# Mutating an antibody against an Ascarididae MSP domain

The target is an MSP domain-containing protein from Ascarididae, and the binder is an antibody Fv.

Target sequence: MPAAGGVSTHTLSNPSGVRLAFKVKSTNNNEYRLRPVYGFVEATGNSPLEITRSAGPPKNDKLVIQFKEAAADASDAAPLFKEGALLGELTLPLNAA

Starting design: VH: QVQLKESGPGLVAPSQSLSITCTVSGFPDSYASYNWIRQPPGKGLEWLGMIAAKDVTIYNSALKSRLSITKDNSKSQVFLKMNSLQTDDTARYYCARVDLSLLLIFALEYWGQGTLVTVSA VL: DIQMTQTTSSLSASLGDRVTISCRASHDIRGLLNWYQQKPDGTLKLLIYYASILQSGVPSRFSGSGSGTDYSLTISNLEQEDVATYFCQQGLRLSLTFGGGTKLEIK

Folding the sequences together gives this model.
């Protein structure tokens, strides 16, 4: 991703057999905007994740995607992340040159 | 530290059933996705199916009528059963695991060494 | 199902060479592409996930690139231990599917 800024799109795949809720964080909230920050991935489905970087000096950062099981009828992912154990997390590099 | 090891019958007659056990050591996890893959001699890899959280199973659509995947979390074992074997089911059978850290990418992070199954009269 | 194609089934190169192995998907797989190395004894390991991220313990001479339907694995400074068959795999849809493999040999 260019240090001058830009947009990239990632796709999350869910082979777990259960519905997942996710929360996305970056190690650099000053230069990255994440859309969405909270969401769901249906069993066997996918979910897009858009990352926008504003211009800034070259840096090496990380994207962290936390996830946990969600009930089929849950309508909002954010409350699920206020407490309780995570099922797991995915870390992706965010490197800008 | 996670290790997977397949154990199977070696030789099976046509029309019989195949049973293979994948034993998981190190860090067994009931939420990981356990996958079966086979490779006929001199050919590529074919995904057979998986078992994941809450015993949810998904099978390769071309083979699903012949397949059953189960697991026993207390023994850290995953089982493959395949019915009505024919000679073209001769292959090396692998179990592989999608770990929780790569679950959203569906990458097969850990593999067993594979076990050869020959279907011959 | 998403079909994965590796048009080169066999490749011969010299030590120290730079080689590139191609993989094409029948549908846009949105970067959900993984690479595996199969040694001659049949052992398999994950090399690269999500098109371009090296798995822990994989030498930096391996790299991956691509998007959409077209992906590649590059090995720089080829070493004897790189004699293997390389498979791509899409992770977007079940059933999972693999490319046919590319066998790499040293001259």
């Amino acid at each position: 991703m260019p240090a001058a800024g830009g947009v990239s799109t990632h796709t999350l795949s869910n082979p777990s057999g259960v519905r997942l809720a996710f929360k996305v964080k970056s190690t650099n909230n000053n230069e990255y905007r994440l859309r969405p920050v909270y969401g769901f991935v249906e069993a066997t489905g996918n979910s897009p994740l858009e990352i926008t970087r504003s211009a800034g000096p070259p840096k090496n950062d990380k994207l962290v995607i936390q996830f946990k099981e969600a009930a089929a009828d849950a309508s909002d992912a954010a409350p699920l992340f206020k407490e309780g154990a995570l099922l797991g997390e995915l870390t992706l590099p965010l490197n800008a040159a | 530290q996670v290790q997977l090891k397949e154990s199977g019958p070696g030789l099976v007659a046509p029309s019989q059933s195949l049973s293979i056990t994948c034993t998981v050591s190190g860090f067994p996890d009931s939420y990981a996705s356990y996958n079966w893959i086979r490779q006929p001699p001199g050919k590529g890899l074919e995904w057979l199916g998986m078992i994941a959280a809450k015993d949810v199973t998904i099978y390769n659509s071309a083979l699903k009528s012949r397949l059953s995947i189960t697991k026993d979390n207390s023994k850290s074992q995953v089982f493959l059963k395949m019915n009505s074997l024919q000679t073209d089911d001769t292959a090396r059978y692998y179990c592989a695991r999608v770990d929780l850290s790569l679950l959203l990418i569906f990458a097969l992070e850990y593999w067993g060494q594979g076990t050869l199954v020959t279907v011959s009269a | 199902d998403i079909q994965m194609t590796q048009t080169t089934s066999s490749l011969s190169a010299s030590l120290g060479d730079r080689v590139t192995i191609s993989c094409r998907a029948s549908h846009d797989i949105r970067g959900l592409l993984n690479w595996y190395q199969q040694k001659p004894d049949g052992t398999l390991k994950l090399l690269i996930y999500y098109a371009s991220i090296l798995q822990s313990g994989v030498p930096s001479r391996f790299s991956g690139s691509g998007s959409g339907t077209d992906y590649s694995l590059t090995i720089s400074n080829l070493e004897q231990e790189d004699v293997a068959t390389y498979f791509c795999q899409q992770g977007l849809r079940l059933s999972l599917t693999f490319g046919g493999g590319t066998k790499l040999e040293i001259k």

All structures and outcomes here are computed rather than measured, with each mutation's effect inferred from a model's assessment of the interface. Binder residues are marked HC (heavy chain) or LC (light chain) and numbered sequentially along each chain.

The starting antibody's light chain lies along the target strand containing H10, T11 and S13, and reaches target L92 and P93. CDR-H2 cups the target's P15–V18 loop, HC Y31 and HC K54 engage target E69, and CDR-H3 covers target F67, L87 and L90. Each mutant is built on and compared with the best design so far, called the reference.

## HC A52K and HC L100Y

Q: What happens with A52K in CDR-H2 and L100Y in CDR-H3?

A: The pair is predicted to be severely damaging. HC A52 originally rests against target S16, and HC L100 against target L87. The larger replacements may crowd these sites, but the mutant cannot be placed reliably, so the cause is uncertain.

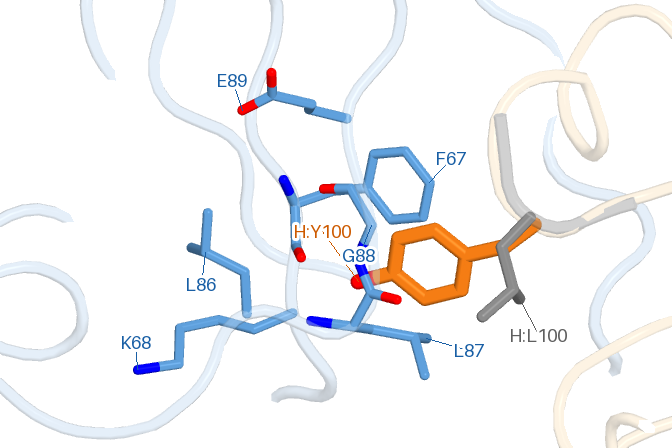
HC L100Y, overlaid on the earlier pose near target F67, L87 and E89, with the old side chain gray, the new one orange and target residues blue. Each close-up shows one of several predicted models, with close polar atoms joined by dashes; the description keeps to bonds found in a majority of the models.

## LC R30Q and LC I53V

Q: How do R30Q in CDR-L1 and I53V in CDR-L2 affect binding?

A: Together they are predicted to strengthen it, and this mutant becomes the reference. Where arginine only leans on target T11, LC Q30 forms a hydrogen bond. LC V53 still touches target P93, while LC Y50 loses some packing with target H10. The new bond may explain the gain, but neither mutation is isolated.

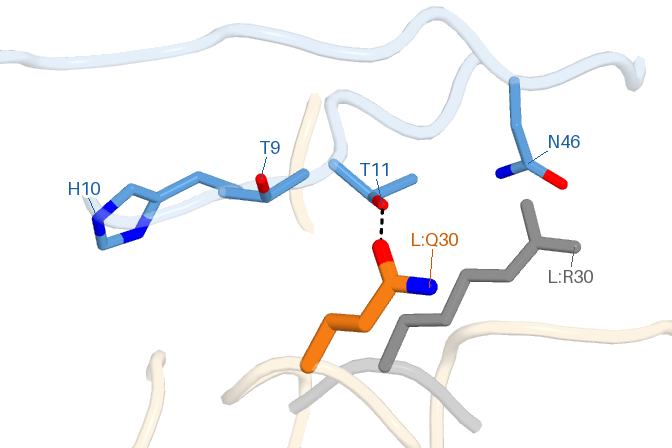
LC R30Q beside target T9, H10, T11 and N46.

## HC L104W and LC L92F

Q: What follows from L104W in CDR-H3 with L92F in CDR-L3?

A: The combination is predicted to be harmful. Beyond target F67, HC W104 reaches target L20, V41 and I65, but loses leucine's backbone hydrogen bond with target S13. LC F92 only grazes target T11, where leucine sat snugly, and the LC Q30 bond moves from target T11 to the T9 backbone. The added bulk may disturb alignment along this strand.

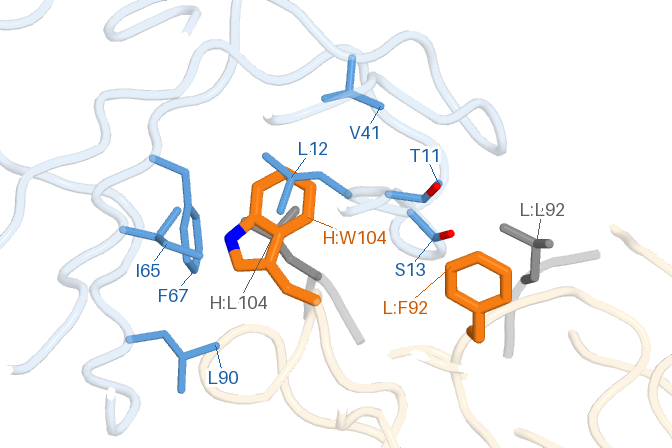
HC L104W and LC L92F among target T11, S13, I65 and F67.

## LC Q30R and LC G91S

Q: What if Q30R restores arginine while G91S alters CDR-L3?

A: Binding is predicted to weaken. LC R30 touches target T11 without glutamine's hydrogen bond, while LC S91 keeps glycine's backbone bond to target S13. Losing the bond could outweigh the packing gained nearby, although serine may share responsibility.

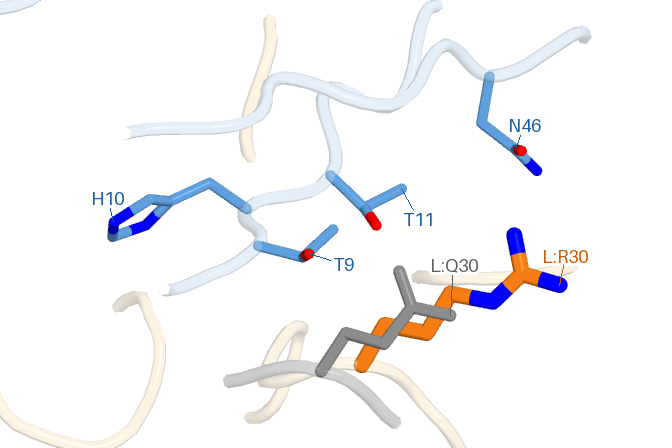
LC Q30R near target T9, H10, T11 and N46.

## HC Y31F and HC K54Y

Q: How does the design respond to Y31F in CDR-H1 and K54Y in CDR-H2?

A: These mutations are predicted to weaken binding sharply. HC F31 keeps tyrosine's packing but lacks the hydroxyl that bonds to target E69. HC Y54 offers that glutamate a neutral hydrogen bond in place of lysine's salt bridge. The acidic side chain probably loses valuable polar support.

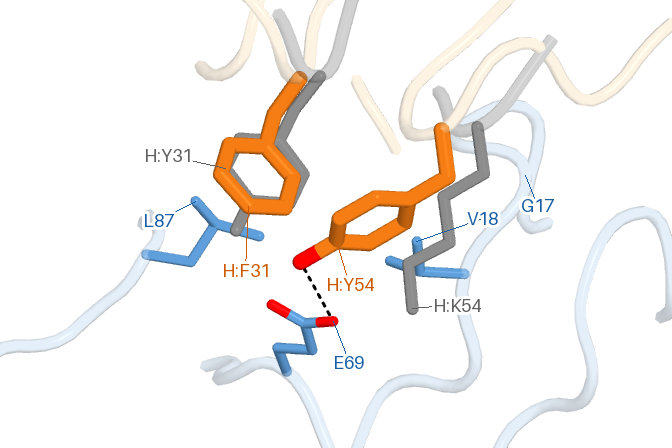
HC Y31F and HC K54Y around target V18, E69 and L87.

## HC L104V

Q: What does L104V do on its own?

A: It is predicted to be damaging. Valine preserves the backbone bond with target S13 but no longer meets target F67. It is probably too short for this hydrophobic patch.

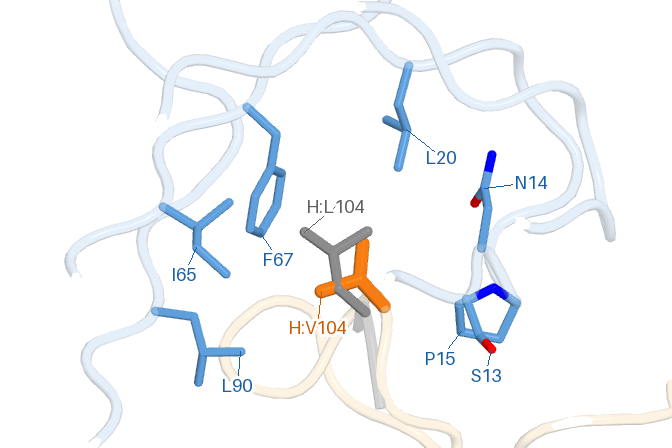
HC L104V facing target S13, L20, I65 and F67.

## LC G31Y

Q: What is the effect of G31Y in CDR-L1?

A: The mutation is predicted to be tolerated, leaving the outcome about the same, and is not retained. Glycine has no consistent target contact, whereas LC Y31 lies against target H10. That added contact brings no evident benefit here.

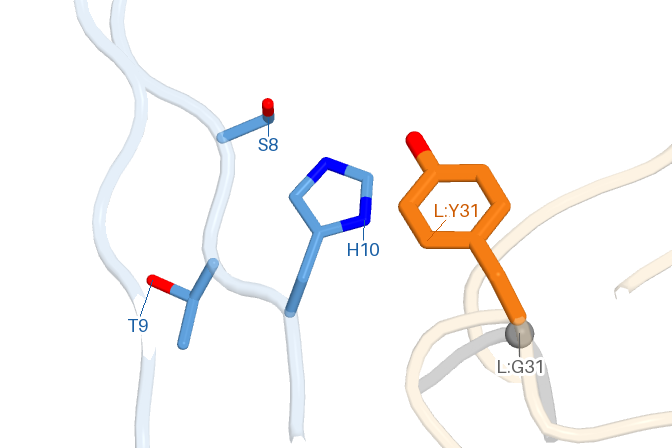
LC G31Y alongside target S8, T9 and H10.

## LC Q30G and LC G31Y

Q: What changes when Q30G accompanies G31Y?

A: This pairing is predicted to be advantageous and becomes the reference. LC G30 replaces glutamine's hydrogen bond to target T11 with one between the backbones, and LC Y31 now covers target T9 and H10. LC Y50 regains its packing with target H10. Glycine's flexibility may let the loop settle against the strand. Since G31Y alone changes little, Q30G matters, either by itself or with the tyrosine.

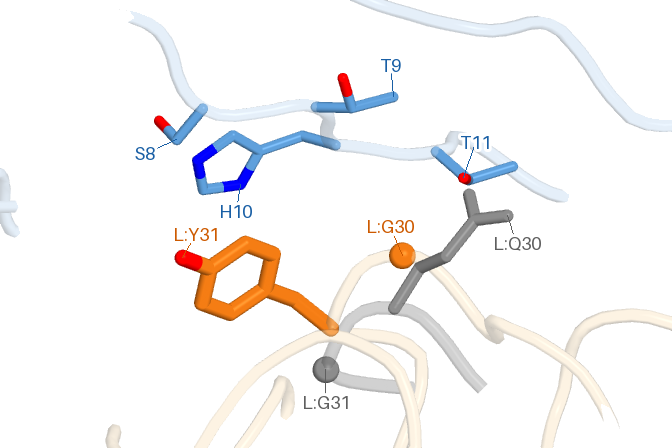
LC Q30G and LC G31Y along target S8, T9, H10 and T11.

## LC Y50K

Q: How does Y50K in CDR-L2 fare?

A: Lysine here is predicted to be harmful. Tyrosine lies against target H10 and L92 and hydrogen-bonds to the histidine, whereas LC K50 keeps only the leucine contact. A flexible, charged chain seems a poor substitute for the hydroxyl-bearing ring.

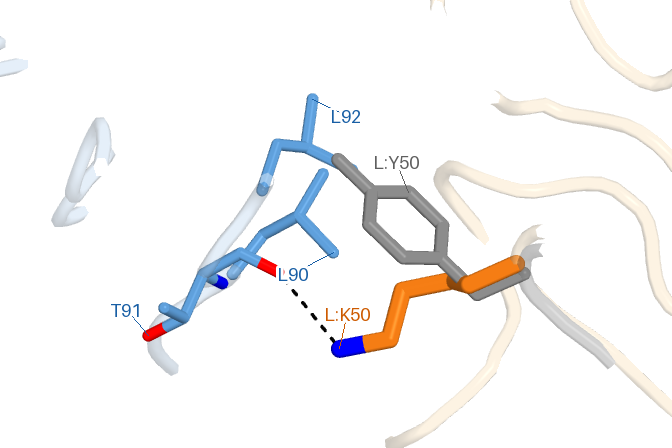
LC Y50K near target L90, T91 and L92, with the old binder overlaid on the new pose.

## LC Y50T

Q: What about Y50T at the same position?

A: It is predicted to be very damaging. LC T50 also keeps target L92 and loses H10, its hydroxyl presumably too close to the backbone to reach. The losses spread, including LC L92's backbone bond to target N46 and HC L104's contact with target I65, which may explain the steeper decline.

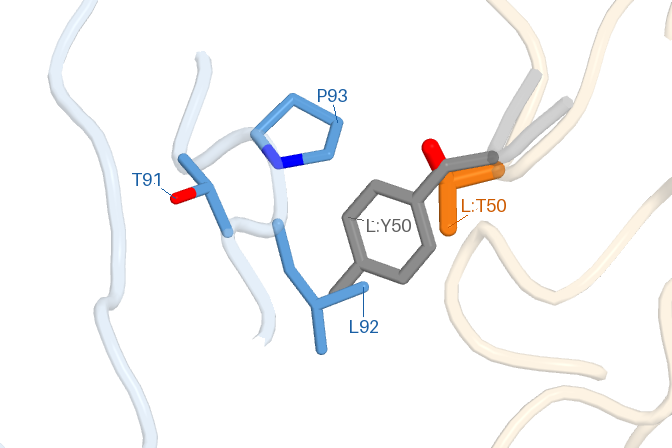
LC Y50T near target T91, L92 and P93, with the old binder overlaid on the new pose.

## HC A53Y and HC L104Y

Q: What results from A53Y in CDR-H2 together with L104Y?

A: Binding is predicted to weaken greatly. HC Y53 touches target V18 but gives up alanine's backbone bond with target S16. HC Y104 keeps the bond with target S13 and extends to target L20 and F22, bringing a polar hydroxyl into hydrophobic surroundings. Either mutation could be costly.

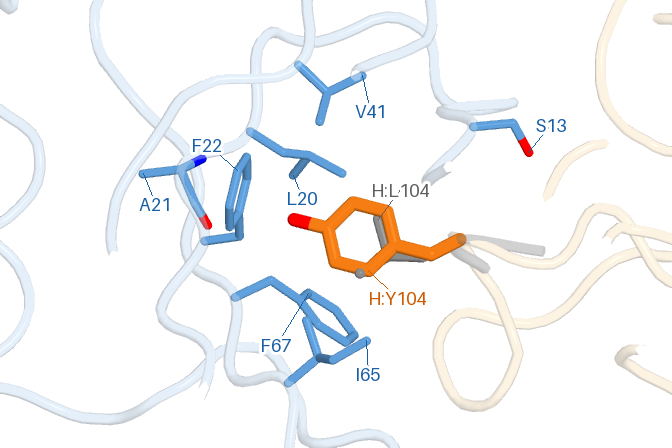
HC L104Y among target S13, L20, F22, I65 and F67.

## HC K54T and HC L100Q

Q: How do K54T and L100Q act together?

A: They are predicted to be strongly harmful. HC T54 bonds to the backbone of target G17, abandoning lysine's contact with target V18 and salt bridge to E69. HC Q100 still touches target L87 and adds a bond to its backbone, but neighbouring hydrophobic contacts fade. As with K54Y, the missing salt bridge is a plausible cause, though neither mutant isolates it.

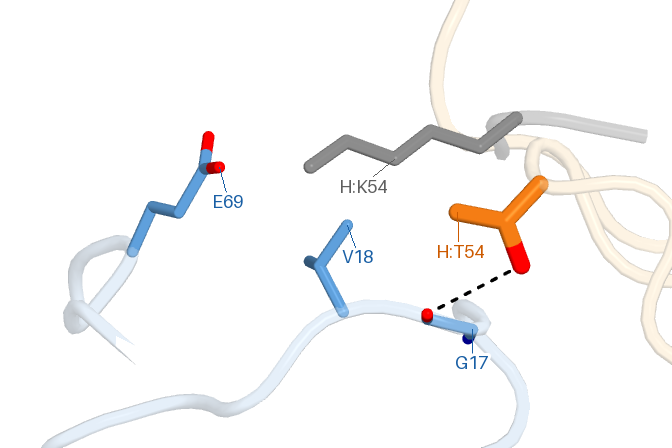
HC K54T beside target G17, V18 and E69.

## LC V53D

Q: What does V53D do in CDR-L2?

A: Aspartate is predicted to weaken binding. It touches target P93 just as valine does, so the contacts alone do not explain the result. Placing a charge against nonpolar proline may carry a desolvation cost.

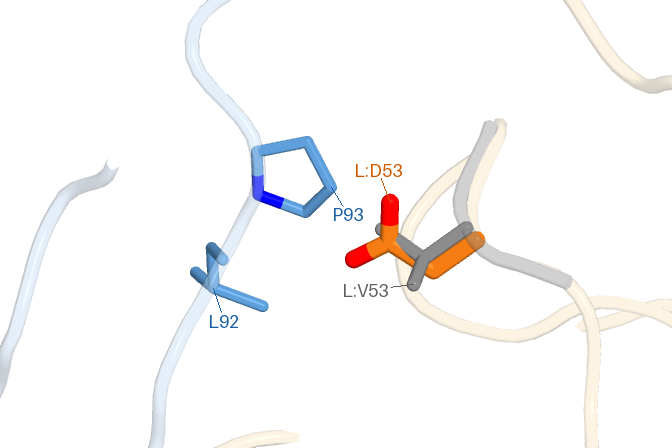
LC V53D next to target L92 and P93.

## HC L104Y and HC F106Y

Q: What happens when CDR-H3 carries both L104Y and F106Y?

A: The two are predicted to be highly damaging. HC Y104 keeps its backbone bonding with target S13 and adds contact with target L20 and L90. HC Y106 sits against target P15, as phenylalanine does, while LC Y31 loses target T9. The contacts hardly account for so large a decline; partly buried hydroxyls are one possibility.

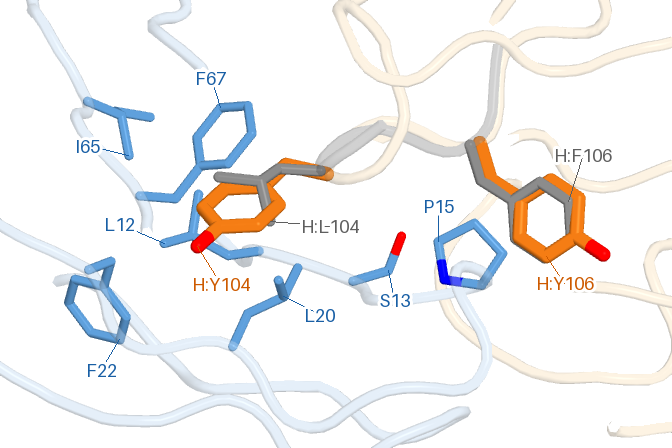
HC L104Y and HC F106Y amid target S13, P15, L20 and F67.

## HC I105T

Q: What is the effect of I105T in CDR-H3?

A: Threonine is predicted to be helpful, and this mutant becomes the reference. In the preceding reference, isoleucine only brushes target S13 and L90. HC T105 settles against target L90, and HC V98 gains contact with target P15, although LC L94 loses target T44. The smaller side chain may let the loop seat more closely.

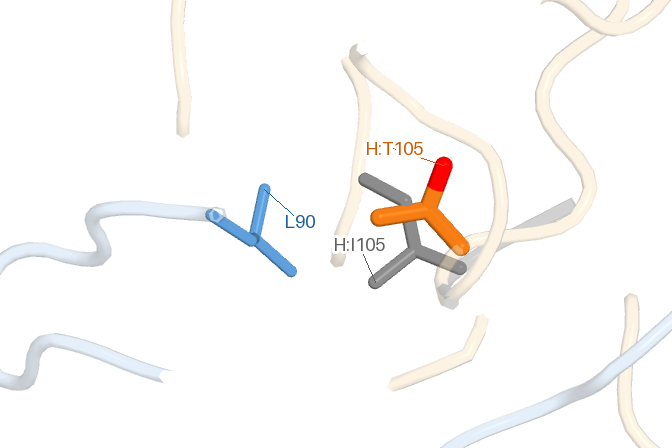
HC I105T beside target L90.

## LC G30H and LC L92N

Q: How do G30H and L92N affect the design?

A: The pair is predicted to be damaging. LC H30 keeps glycine's backbone bond with target T11, bonds to the backbone of target T9 and touches H10. LC N92 retains its backbone bond to target N46 but trades leucine's packing for a hydrogen bond to target T11. LC L32 loses target S13. The new polar bonds may not repay the lost packing.

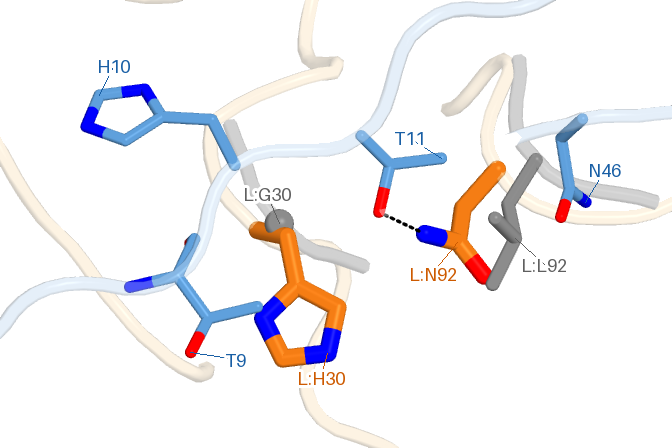
LC G30H and LC L92N around target T9, H10, T11 and N46.

## What this target wants from a binder

The best design carries HC I105T with LC R30G, G31Y and I53V. It is predicted to bind far better than the start, with a confidently modelled interface.

Final design: VH: QVQLKESGPGLVAPSQSLSITCTVSGFPDSYASYNWIRQPPGKGLEWLGMIAAKDVTIYNSALKSRLSITKDNSKSQVFLKMNSLQTDDTARYYCARVDLSLLLTFALEYWGQGTLVTVSA VL: DIQMTQTTSSLSASLGDRVTISCRASHDIGYLLNWYQQKPDGTLKLLIYYASVLQSGVPSRFSGSGSGTDYSLTISNLEQEDVATYFCQQGLRLSLTFGGGTKLEIK

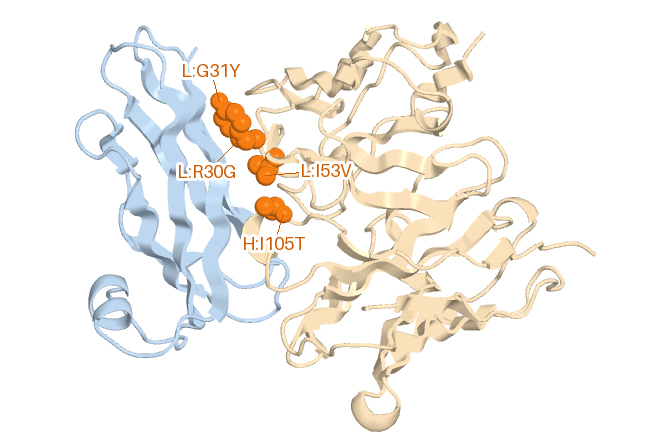
The whole final complex, with the target pale blue, the binder pale orange and side chains that differ from the start as orange spheres.

The predictions favor backbone hydrogen bonds along the target's T11–S16 stretch, supplied by LC G30, LC G91, HC L104 and HC A53. They favor glycine at LC 30 paired with tyrosine at LC 31, and tyrosine at LC 50 to engage target H10. LC 53 suits a small nonpolar residue against target P93, and HC 105 suits threonine beside target L90.

Leucine remains the preferred fit at HC 104, against target I65 and F67: valine falls short, and every mutant with an aromatic there fares worse, though always alongside another mutation. Paired mutations also suggest keeping HC Y31 and HC K54 for target E69, alanines at HC 52 and 53, leucines at HC 100 and LC 92, and phenylalanine at HC 106.

The predictions disfavor a negative charge beside target P93, removing the partners of target H10 or E69, and adding bulk or polar groups to hydrophobic sites merely to make more contacts.